Designing a minibinder against a Pseudoalteromonas Mov34/MPN/PAD-1 family protein

The target, a Mov34/MPN/PAD-1 family protein from Pseudoalteromonas: MMNNEEIVFRDKSGQLVVIEPIVVGKLLSYRQMNPLAAEAGGVLIGERRGGHIVICDISEPGPGDHQTRYCVNRKGPHHQQKVMTAFKSSNGHLQYIGEWHTHPEDIPSPSSIDVNSWRGSIHTPHSMVVMIIGRRNIWIGTIFRKVITVFKAIN

The starting binder: SEREEDDKQFIVLLEVLQKEDPSAFLSMVSAGLEMMAAFRKYMKARRKGASDDELLEMLLDLVEPAGASEEVAEIAFEALKAN

Folding the sequences together gives this model.
């Protein structure tokens, strides 16, 4: 029963990543539930609360993006514009916090392509959330200085 | 006020980065309030009459960790001056 409740993830050190209920609903709507469903993806928008992360919104596929069954390139300007809008309206409290995409399998895990892409493109001063939405489960990690830390749902 | 000017100027910087280097833009926004505080130091120095060379160096130090090039920093510097 994930649609109307937050989901809380925790890593081995006790760091939490919280997905707000409205974000859960948006992410689950993009699951690749049939053979023709394209891979979806976007950026994560949220805030840092102490050492913890709350995911408050996402950007979604849109004009300028390239999507296939197994790939999404987030080239459309709407991703950065949503980040800018959130940053401005929150006086800097809502930030670019990570990225998400879908996998067509039930229980997702990152491929070597996913890992290489994250290591090549995410160069930020804080740990960033990397999230994969499968048909039955969500995989979450953080990446910082190319080191990936895996999280587990706790609720 | 000085805070209002700082906030408006910071948005000019972000708009330049969004256009010229979207990766650097996202990295800057991922730093959030820490980056805004560093930018206020740049604005304070500008109000005190720091030289263009000094201000450009401060701006480079601010954006280079996000991956921005010297060329992008120079574009941002000129945009900030033009206000």
């Amino acid at each position: 029963m994930m649609n109307n409740e937050e989901i809380v993830f925790r890593d081995k050190s006790g760091q939490l990543v919280v997905i707000e209920p409205i974000v859960v609903g948006k992410l689950l709507s993009y699951r690749q539930m049939n053979p023709l469903a394209a891979e979806a993806g976007g950026v994560l928008i949220g805030e840092r609360r102490g050492g913890h992360i709350v995911i408050c919104d996402i950007s979604e596929p849109g004009p300028g993006d390239h999507q296939t069954r197994y790939c999404v390139n987030r080239k459309g300007p709407h991703h950065q514009q949503k980040v800018m809008t959130a940053f401005k309206s929150s006086n800097g409290h809502l930030q670019y916090i990570g990225e998400w995409h879908t996998h067509p399998e039930d229980i997702p895990s990152p491929s070597s392509i996913d890992v290489n892409s994250w290591r090549g493109s995410i160069h930020t001063p804080h740990s960033m959330v990397v999230m994969i939405i499968g048909r039955r489960n969500i995989w979450i990690g953080t990446i910082f200085r190319k080191v990936i830390t895996v999280f587990k749902a706790i609720n | 006020s000085e805070r209002e000017e700082d906030d408006k100027q910071f948005i000019v910087l972000l708009e330049v980065l969004q256009k010229e280097d979207p990766s650097a833009f996202l990295s800057m926004v991922s730093a959030g309030l820490e980056m805004m505080a560093a930018f206020r130091k740049y604005m304070k120095a500008r109000r005190k009459g720091a030289s263009d060379d000094e201000l450009l160096e401060m701006l480079l130090d601010l954006v280079e960790p996000a991956g921005a090039s010297e060329e992008v920093a120079e574009i941002a510097f000129e945009a900030l001056k033009a206000n």

Every structure and every effect on binding described here is computed, and none is measured.

1. The predicted consequence of glycine in place of Pro22 and threonine in place of Ser69 in the binder is greatly strengthened binding. Pro22, in helix 2, rests against the target's Gln80, which glycine only grazes. Loop position 69 makes no lasting contact either way. Removing the rigid proline may let helix 2 settle more comfortably, but the two mutations are not tested separately. This candidate becomes the incumbent, the design on which further mutations are made.

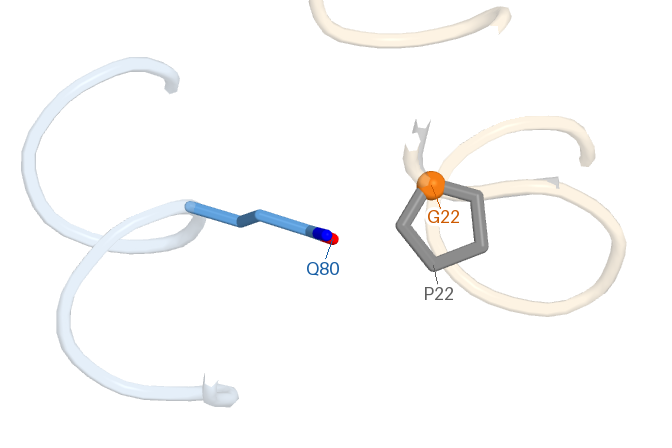
Glycine in place of Pro22 near the target's Gln80, with the old side chain gray, the new residue orange and the target blue. In every panel, a dashed line is a polar contact in that particular model; the text goes by what most predictions agree on, which may be fewer bonds.

2. With alanine in place of Glu15 and lysine in place of Leu26, the binder is predicted to hold the target far less tightly than the incumbent does. Glu15 forms a salt bridge with the target's Lys88, and Leu26 lies against the target's Gln80, Val83 and Tyr96. The candidate has no reliable placement, plausibly because it both removes a charge pair and puts a charge on a largely nonpolar patch. The incumbent stays.

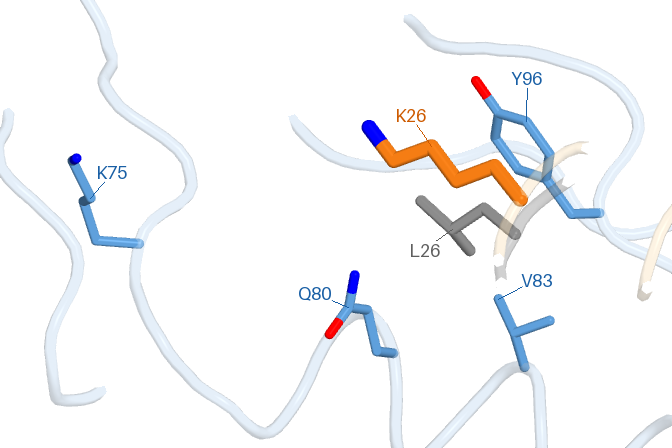
Lysine in place of Leu26, with the target's Lys75, Gln80, Val83 and Tyr96.

3. The candidate with methionine in place of Phe10, leucine in place of Ala31 and alanine in place of Gly32 is one to drop, with much worse modelled binding. Met10 still meets the target's Phe87, as Met35 now does, while Leu31 and Ala32 press on the target's Pro125 and Gln95, respectively. However, Ser27 loses its hydrogen bond to the target's His123 backbone, and Leu33 leaves the target's Gly92 and His93. Extra bulk at the turn into helix 3 may lever these neighbours away.

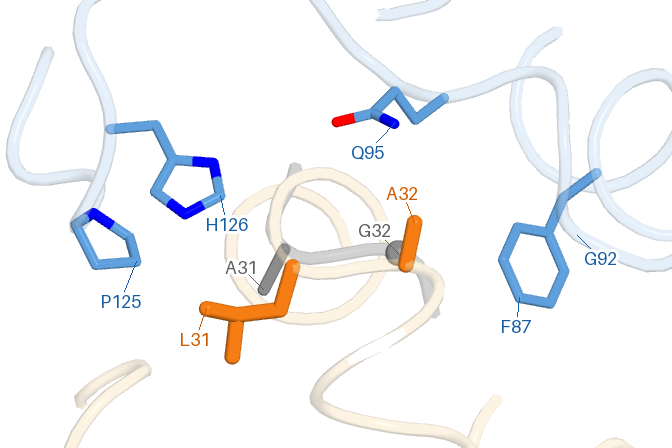
Alanine in place of Gly32 and leucine in place of Ala31, with the target's Phe87, Gly92, Gln95, Pro125 and His126.

4. Introducing isoleucine in place of Glu15, serine in place of Gly22 and tyrosine in place of Phe25 sharply decreases predicted affinity. No convincing complex emerges, and the incumbent stands. Isoleucine cannot keep the salt bridge to the target's Lys88. Phe25 sits on the target's Gln80, Val83 and Met84, where tyrosine's hydroxyl might lack room or a partner. Any of the three mutations could be responsible.

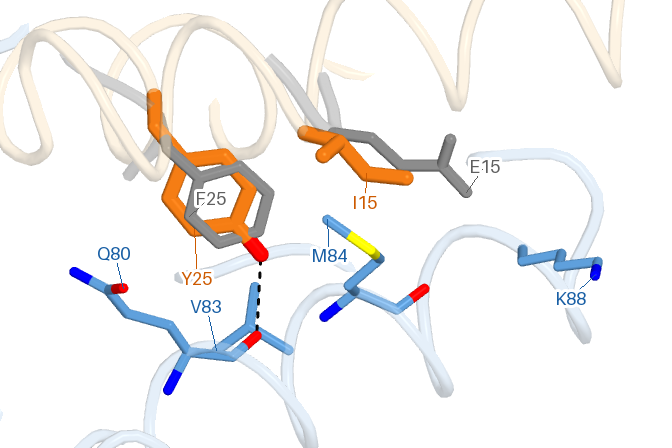
Tyrosine in place of Phe25 and isoleucine in place of Glu15, with the target's Gln80, Val83, Met84 and Lys88.

5. For asparagine in place of Lys48 and lysine in place of Ile75, the call is better predicted binding. These positions, in helices 3 and 5, have no sustained contact with the target before or after. Elsewhere, the binder's Ile11 gains a contact with the target's Phe87, so the benefit may be indirect. Both mutations pass into the new incumbent.

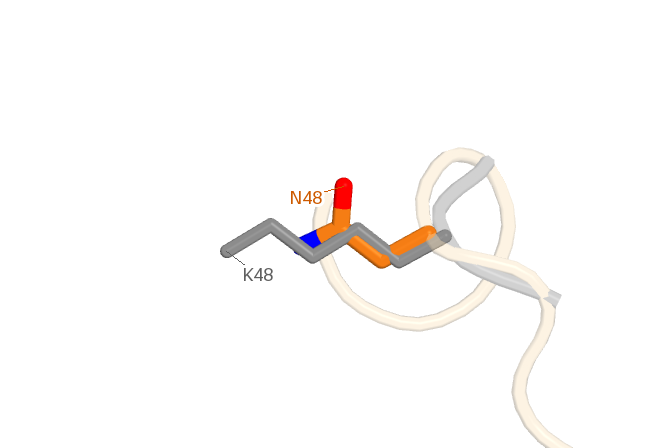
Asparagine in place of Lys48, with no target residue near enough to draw.

6. The expected consequence of glutamate in place of Gln18, tryptophan in place of Phe25 and phenylalanine in place of Met36 is greatly weakened binding. In the incumbent, Gln18 hydrogen-bonds to the target's Gln81 and shares the target's Met84 with Phe25, while Met36 leans on the target's Phe87. The candidate cannot be placed with confidence and is set aside. Two bulkier side chains may overcrowd this target helix, and the new charge may add to the cost.

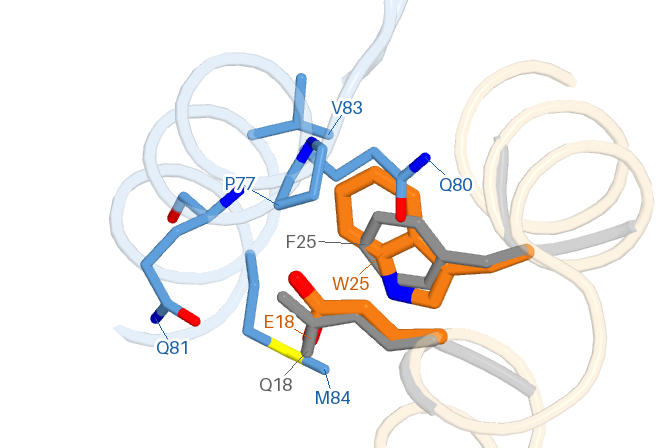
Tryptophan in place of Phe25 and glutamate in place of Gln18, laid onto the earlier design's pose beside the target's Gln80, Gln81, Val83 and Met84.

7. With threonine in place of Ile11 and aspartate in place of Glu15, the binder is modelled as binding far less tightly than the incumbent. Ile11 spans the target's Phe87 and Lys88, whereas threonine only brushes that lysine. Aspartate keeps the charge of Glu15 but loses its salt bridge. Gln18 also trades its hydrogen bond to the target's Gln81 for contact with the neighbouring Gln80. The shorter side chains seem unable to reach across from helix 1, and neither is kept.

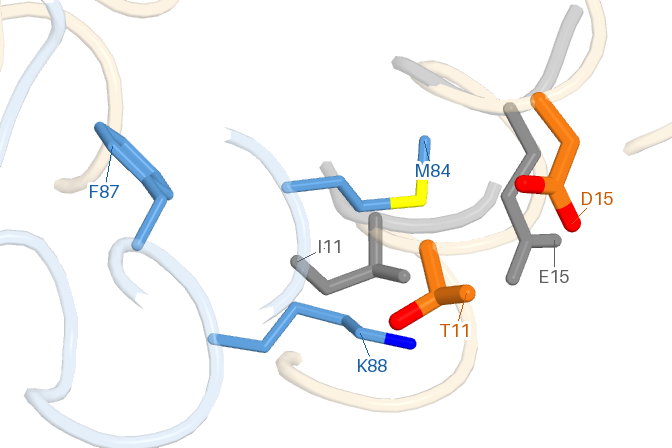
Threonine in place of Ile11 and aspartate in place of Glu15, with the target's Met84, Phe87 and Lys88.

8. The candidate with aspartate in place of Ser30 and tyrosine in place of Leu33 is dropped, as its predicted binding is much worse. Ser30 nestles among the target's Tyr96, Thr124 and Met128, and Leu33 covers the target's Gly92 and His93. The candidate yields no dependable bound structure. Burying a carboxylate where a small neutral residue fits is probably costly, though the larger ring at 33 may also interfere.

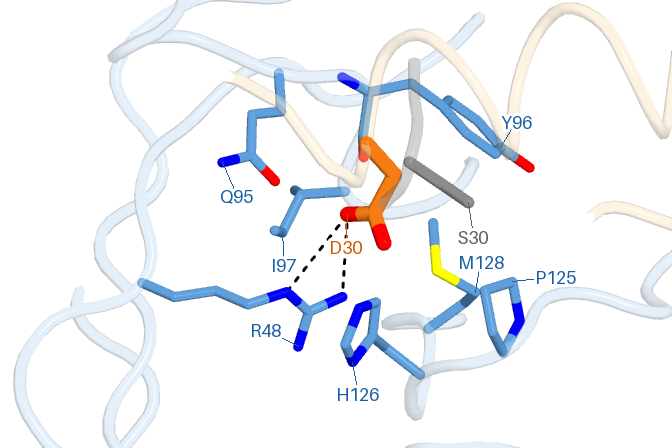
Aspartate in place of Ser30, with target residues including Arg48, Tyr96 and Met128.

9. Introducing tyrosine in place of Phe10, methionine in place of Phe25 and arginine in place of Glu34 greatly lowers computed affinity. The binding arrangement becomes uncertain, so only the old contacts offer clues. Phe10 meets the target's Phe87, Phe25 lies over the target's Gln80, Val83 and Met84, and Glu34 hydrogen-bonds to the target's His126. Altering both aromatics while reversing a charge may disturb several supports at once. The incumbent remains.

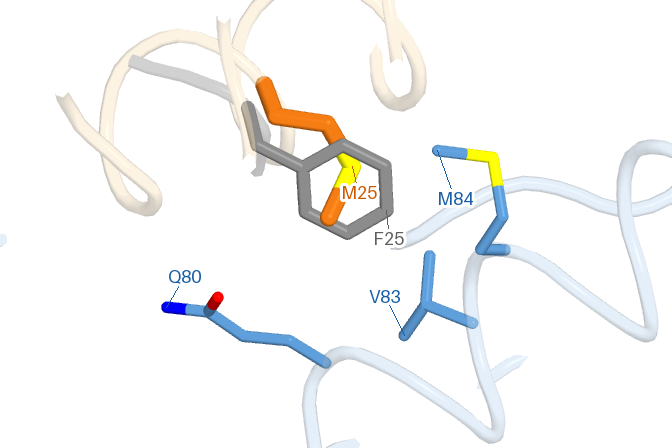
Methionine in place of Phe25, with the target's Gln80, Val83 and Met84.

10. For valine in place of Ile11 and phenylalanine in place of Leu14, the prediction is much worse binding. Valine, one carbon shorter, loses the target's Phe87 and scarcely reaches its Lys88. Phe14 keeps leucine's partners, the target's Met84 and Phe87. Meanwhile Met36 gains the target's Asn91, and Leu26 loses the contact it has in the incumbent with the target's Lys75. Both mutations are hydrophobic, which suggests that shape matters here too. Neither is retained.

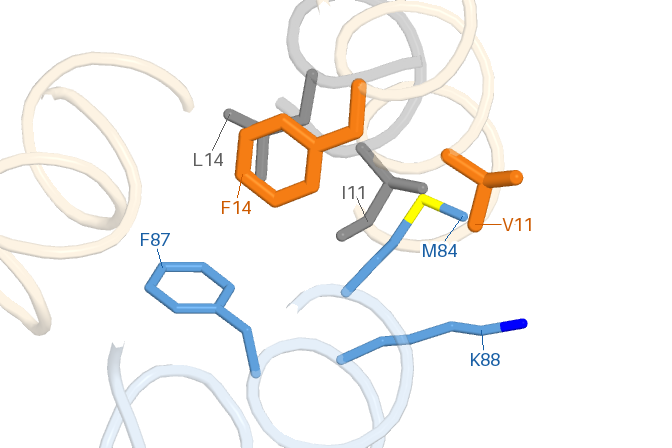
Phenylalanine in place of Leu14 and valine in place of Ile11, with the target's Met84, Phe87 and Lys88.

11. The modelled consequence of glutamate in place of Lys41 and isoleucine in place of Leu80 is strengthened binding. Neither position, in helices 3 and 5, engages the target consistently with either residue, so contacts do not explain the gain. Both mutations are carried forward in the new incumbent.

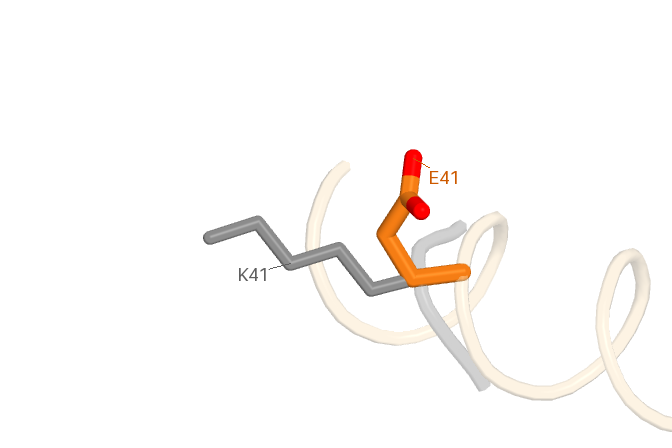
Glutamate in place of Lys41, with no target residue close enough to show.

12. With tyrosine in place of Phe10 and phenylalanine in place of Leu26, the binder is expected to bind far less tightly than the incumbent. Tyr10 stays on the target's Phe87. Phe26 keeps the target's Lys75, Gln80, Val83 and Tyr96 and also reaches its Val43 and His79. The contacts alone do not account for the loss, although the larger ring or the added hydroxyl might strain the fit. Touching more of the target is no guarantee of improvement, and the incumbent holds.

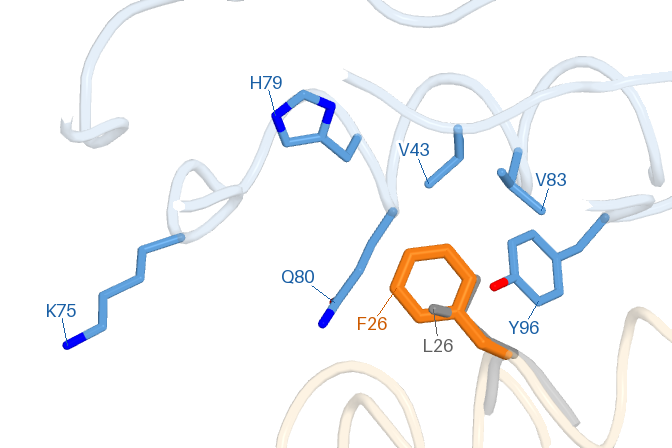
Phenylalanine in place of Leu26, with the target's Val43, Lys75, His79, Gln80, Val83 and Tyr96.

13. The candidate with isoleucine in place of Glu2, lysine in place of Glu5 and lysine in place of Glu74 is a keeper, with better predicted binding. These positions in helices 1 and 5 form no persistent target contact before or after. The binder becomes less negative, which might matter, but the interface offers no direct explanation. This candidate is now the incumbent.

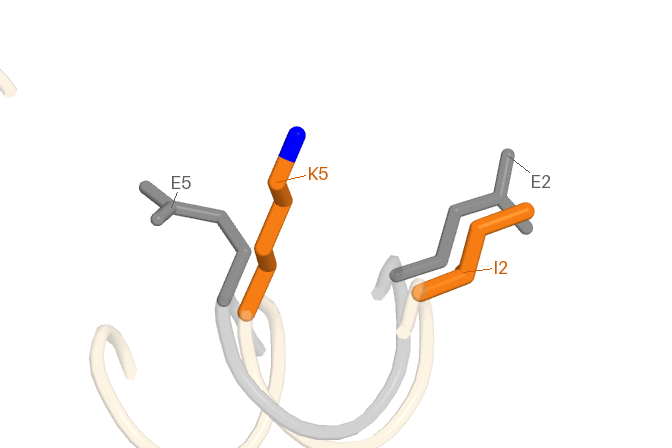
Isoleucine in place of Glu2 and lysine in place of Glu5, with no target residue within drawing range.

14. Introducing asparagine in place of Gln18 and arginine in place of Glu34 steeply reduces predicted affinity. Asn18 hydrogen-bonds to the target's Gln80, giving up its Gln81 and Met84. Arg34 loses the hydrogen bond to the target's His126 and finds no regular partner, and Leu26 slips off the target's Lys75. These polar contacts may depend on length at 18 and an acceptor at 34. The candidate is discarded.

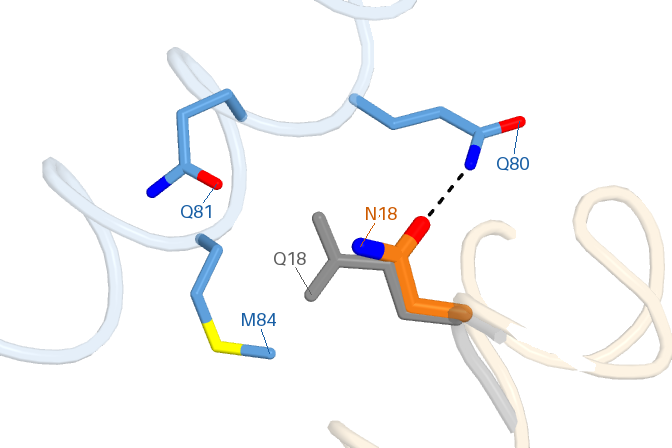
Asparagine in place of Gln18, with the target's Gln80, Gln81 and Met84.

15. For leucine in place of Asp7 and glutamine in place of Glu15, the call is far worse computed binding. Leu7 reaches the target's Asn91, where aspartate has no stable contact. Glu15 by now only skims the target's Met84 and Lys88, and glutamine retains just the touch on the methionine. Met36 gains the target's Gly92 while Leu26 loses the target's Lys75. Removing two acids may weaken the attraction of helix 1 to the target's Lys88. The incumbent is unchanged.

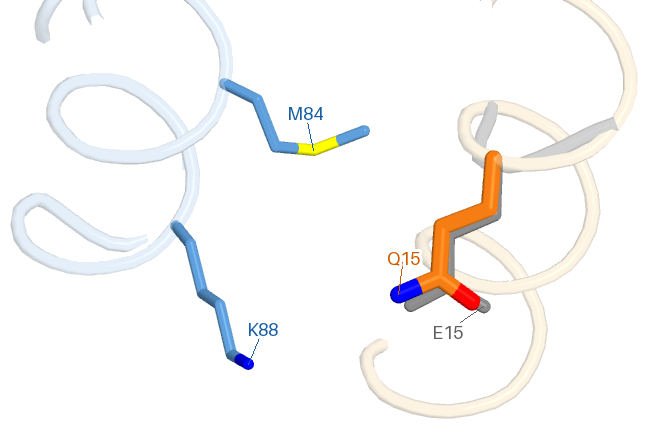
Glutamine in place of Glu15, with the target's Met84 and Lys88.

16. The predicted consequence of proline in place of both Ile11 and Leu14, with serine in place of Leu33, is severely weakened binding. Ile11 and Leu14 together cover the target's Met84, Phe87 and Lys88, and Leu33 covers its Gly92 and His93. The candidate finds no trustworthy placement and is dropped. Proline lacks the backbone hydrogen that a helix needs, so helix 1 probably distorts, while serine offers little nonpolar surface.

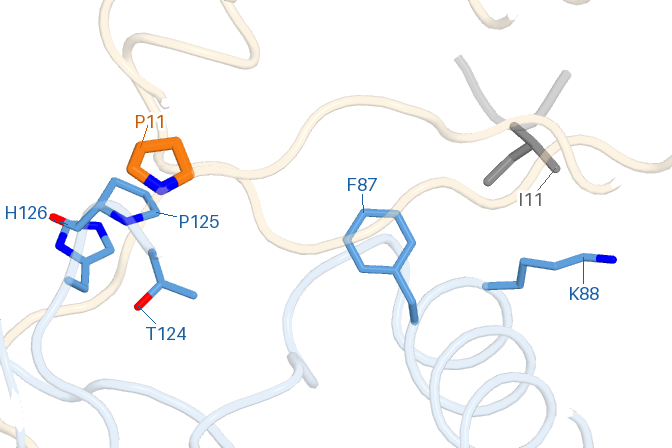
Proline in place of Ile11, laid onto the earlier design's pose, with target residues including Phe87 and Lys88.

17. With asparagine in place of Gly22, tyrosine in place of Gly32 and arginine in place of Leu33, the binder is predicted to bind far less tightly than the incumbent. Its position on the target is unresolved. Gly22 lightly touches the target's Gln80, and Gly32 the target's Phe87 and Gln95, so there may be little space for larger residues. Arginine also puts a charge where leucine rests on the target's Gly92 and His93. None is adopted.

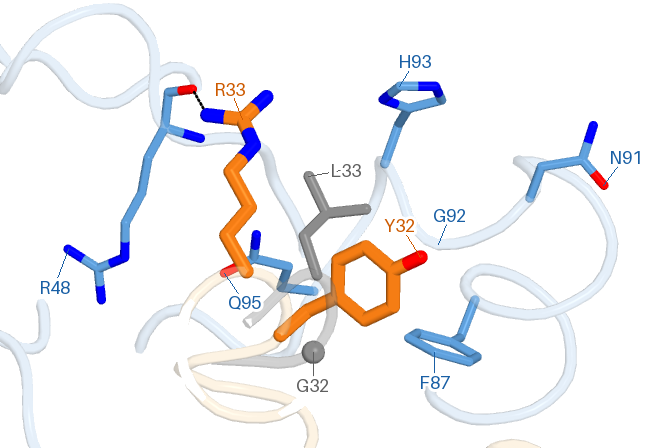
Tyrosine in place of Gly32 and arginine in place of Leu33, with target residues including Phe87, Gly92, His93 and Gln95.

18. The candidate with isoleucine in place of Leu14 and glutamate in place of Ser30 is one to drop, with much worse expected binding. No well-defined complex results. Isoleucine branches nearer the backbone and may fit the target's Met84 and Phe87 less well. Glutamate, like aspartate earlier, may be too large and too charged for serine's niche among the target's Tyr96, Thr124 and Met128.

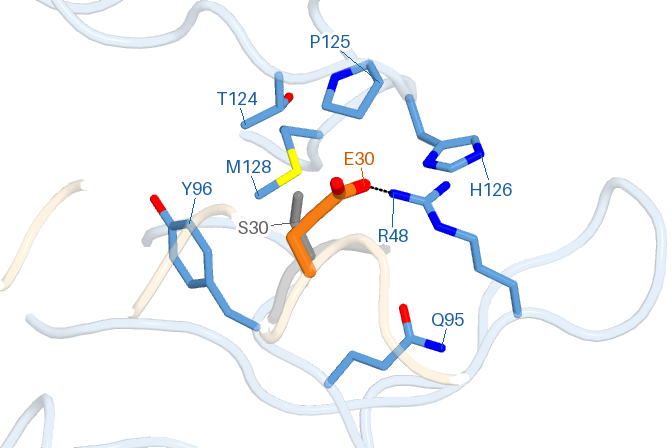
Glutamate in place of Ser30, with target residues including Tyr96, Thr124 and Met128.

The best design overall is candidate 13, which combines the mutations of candidates 1, 5, 11 and 13 and is predicted to bind far better than the start, with a confidently modelled interface: SIREKDDKQFIVLLEVLQKEDGSAFLSMVSAGLEMMAAFREYMKARRNGASDDELLEMLLDLVEPAGATEEVAKKAFEAIKAN

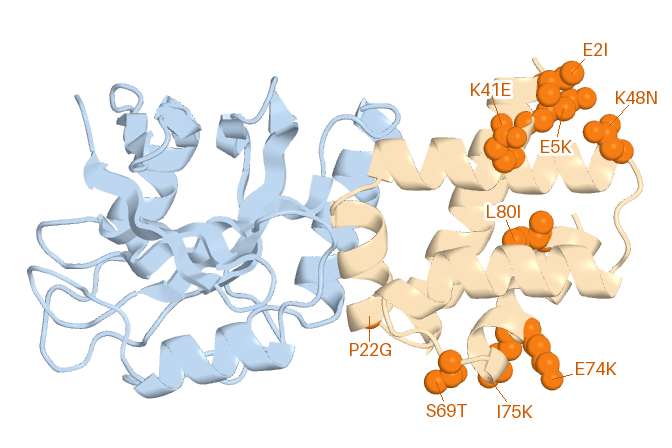
The final complex, with the target pale blue, the binder pale orange and the side chains that differ from the start as orange spheres.

The predictions favor a closely fitted hydrophobic face against the target helix bearing Val83, Met84 and Phe87. The binder supplies it with aromatic Phe10 and Phe25, aliphatic Ile11, Leu14, Leu26 and Val29, and flexible Met36, while Leu33 covers the adjoining target loop. Around this core they favor hydrogen bonds from Gln18 to the target's Gln81, from Ser27 to the target's His123 backbone and from Glu34 to the target's His126. They also favor glutamate at binder position 15, near the target's Lys88, and small neutral residues at binder positions 22, 30, 31 and 32.

The changes to avoid, on these predictions, are added charge at binder positions 26, 30 or 33, bulk at the turn into helix 3, proline within helix 1, and resizing of the core side chains. Each is tested only alongside other mutations, so these warnings are inferences. Apart from glycine at 22, every retained mutation lies away from the target contacts, so the predictions favor preserving the binding face and varying the rest of the binder.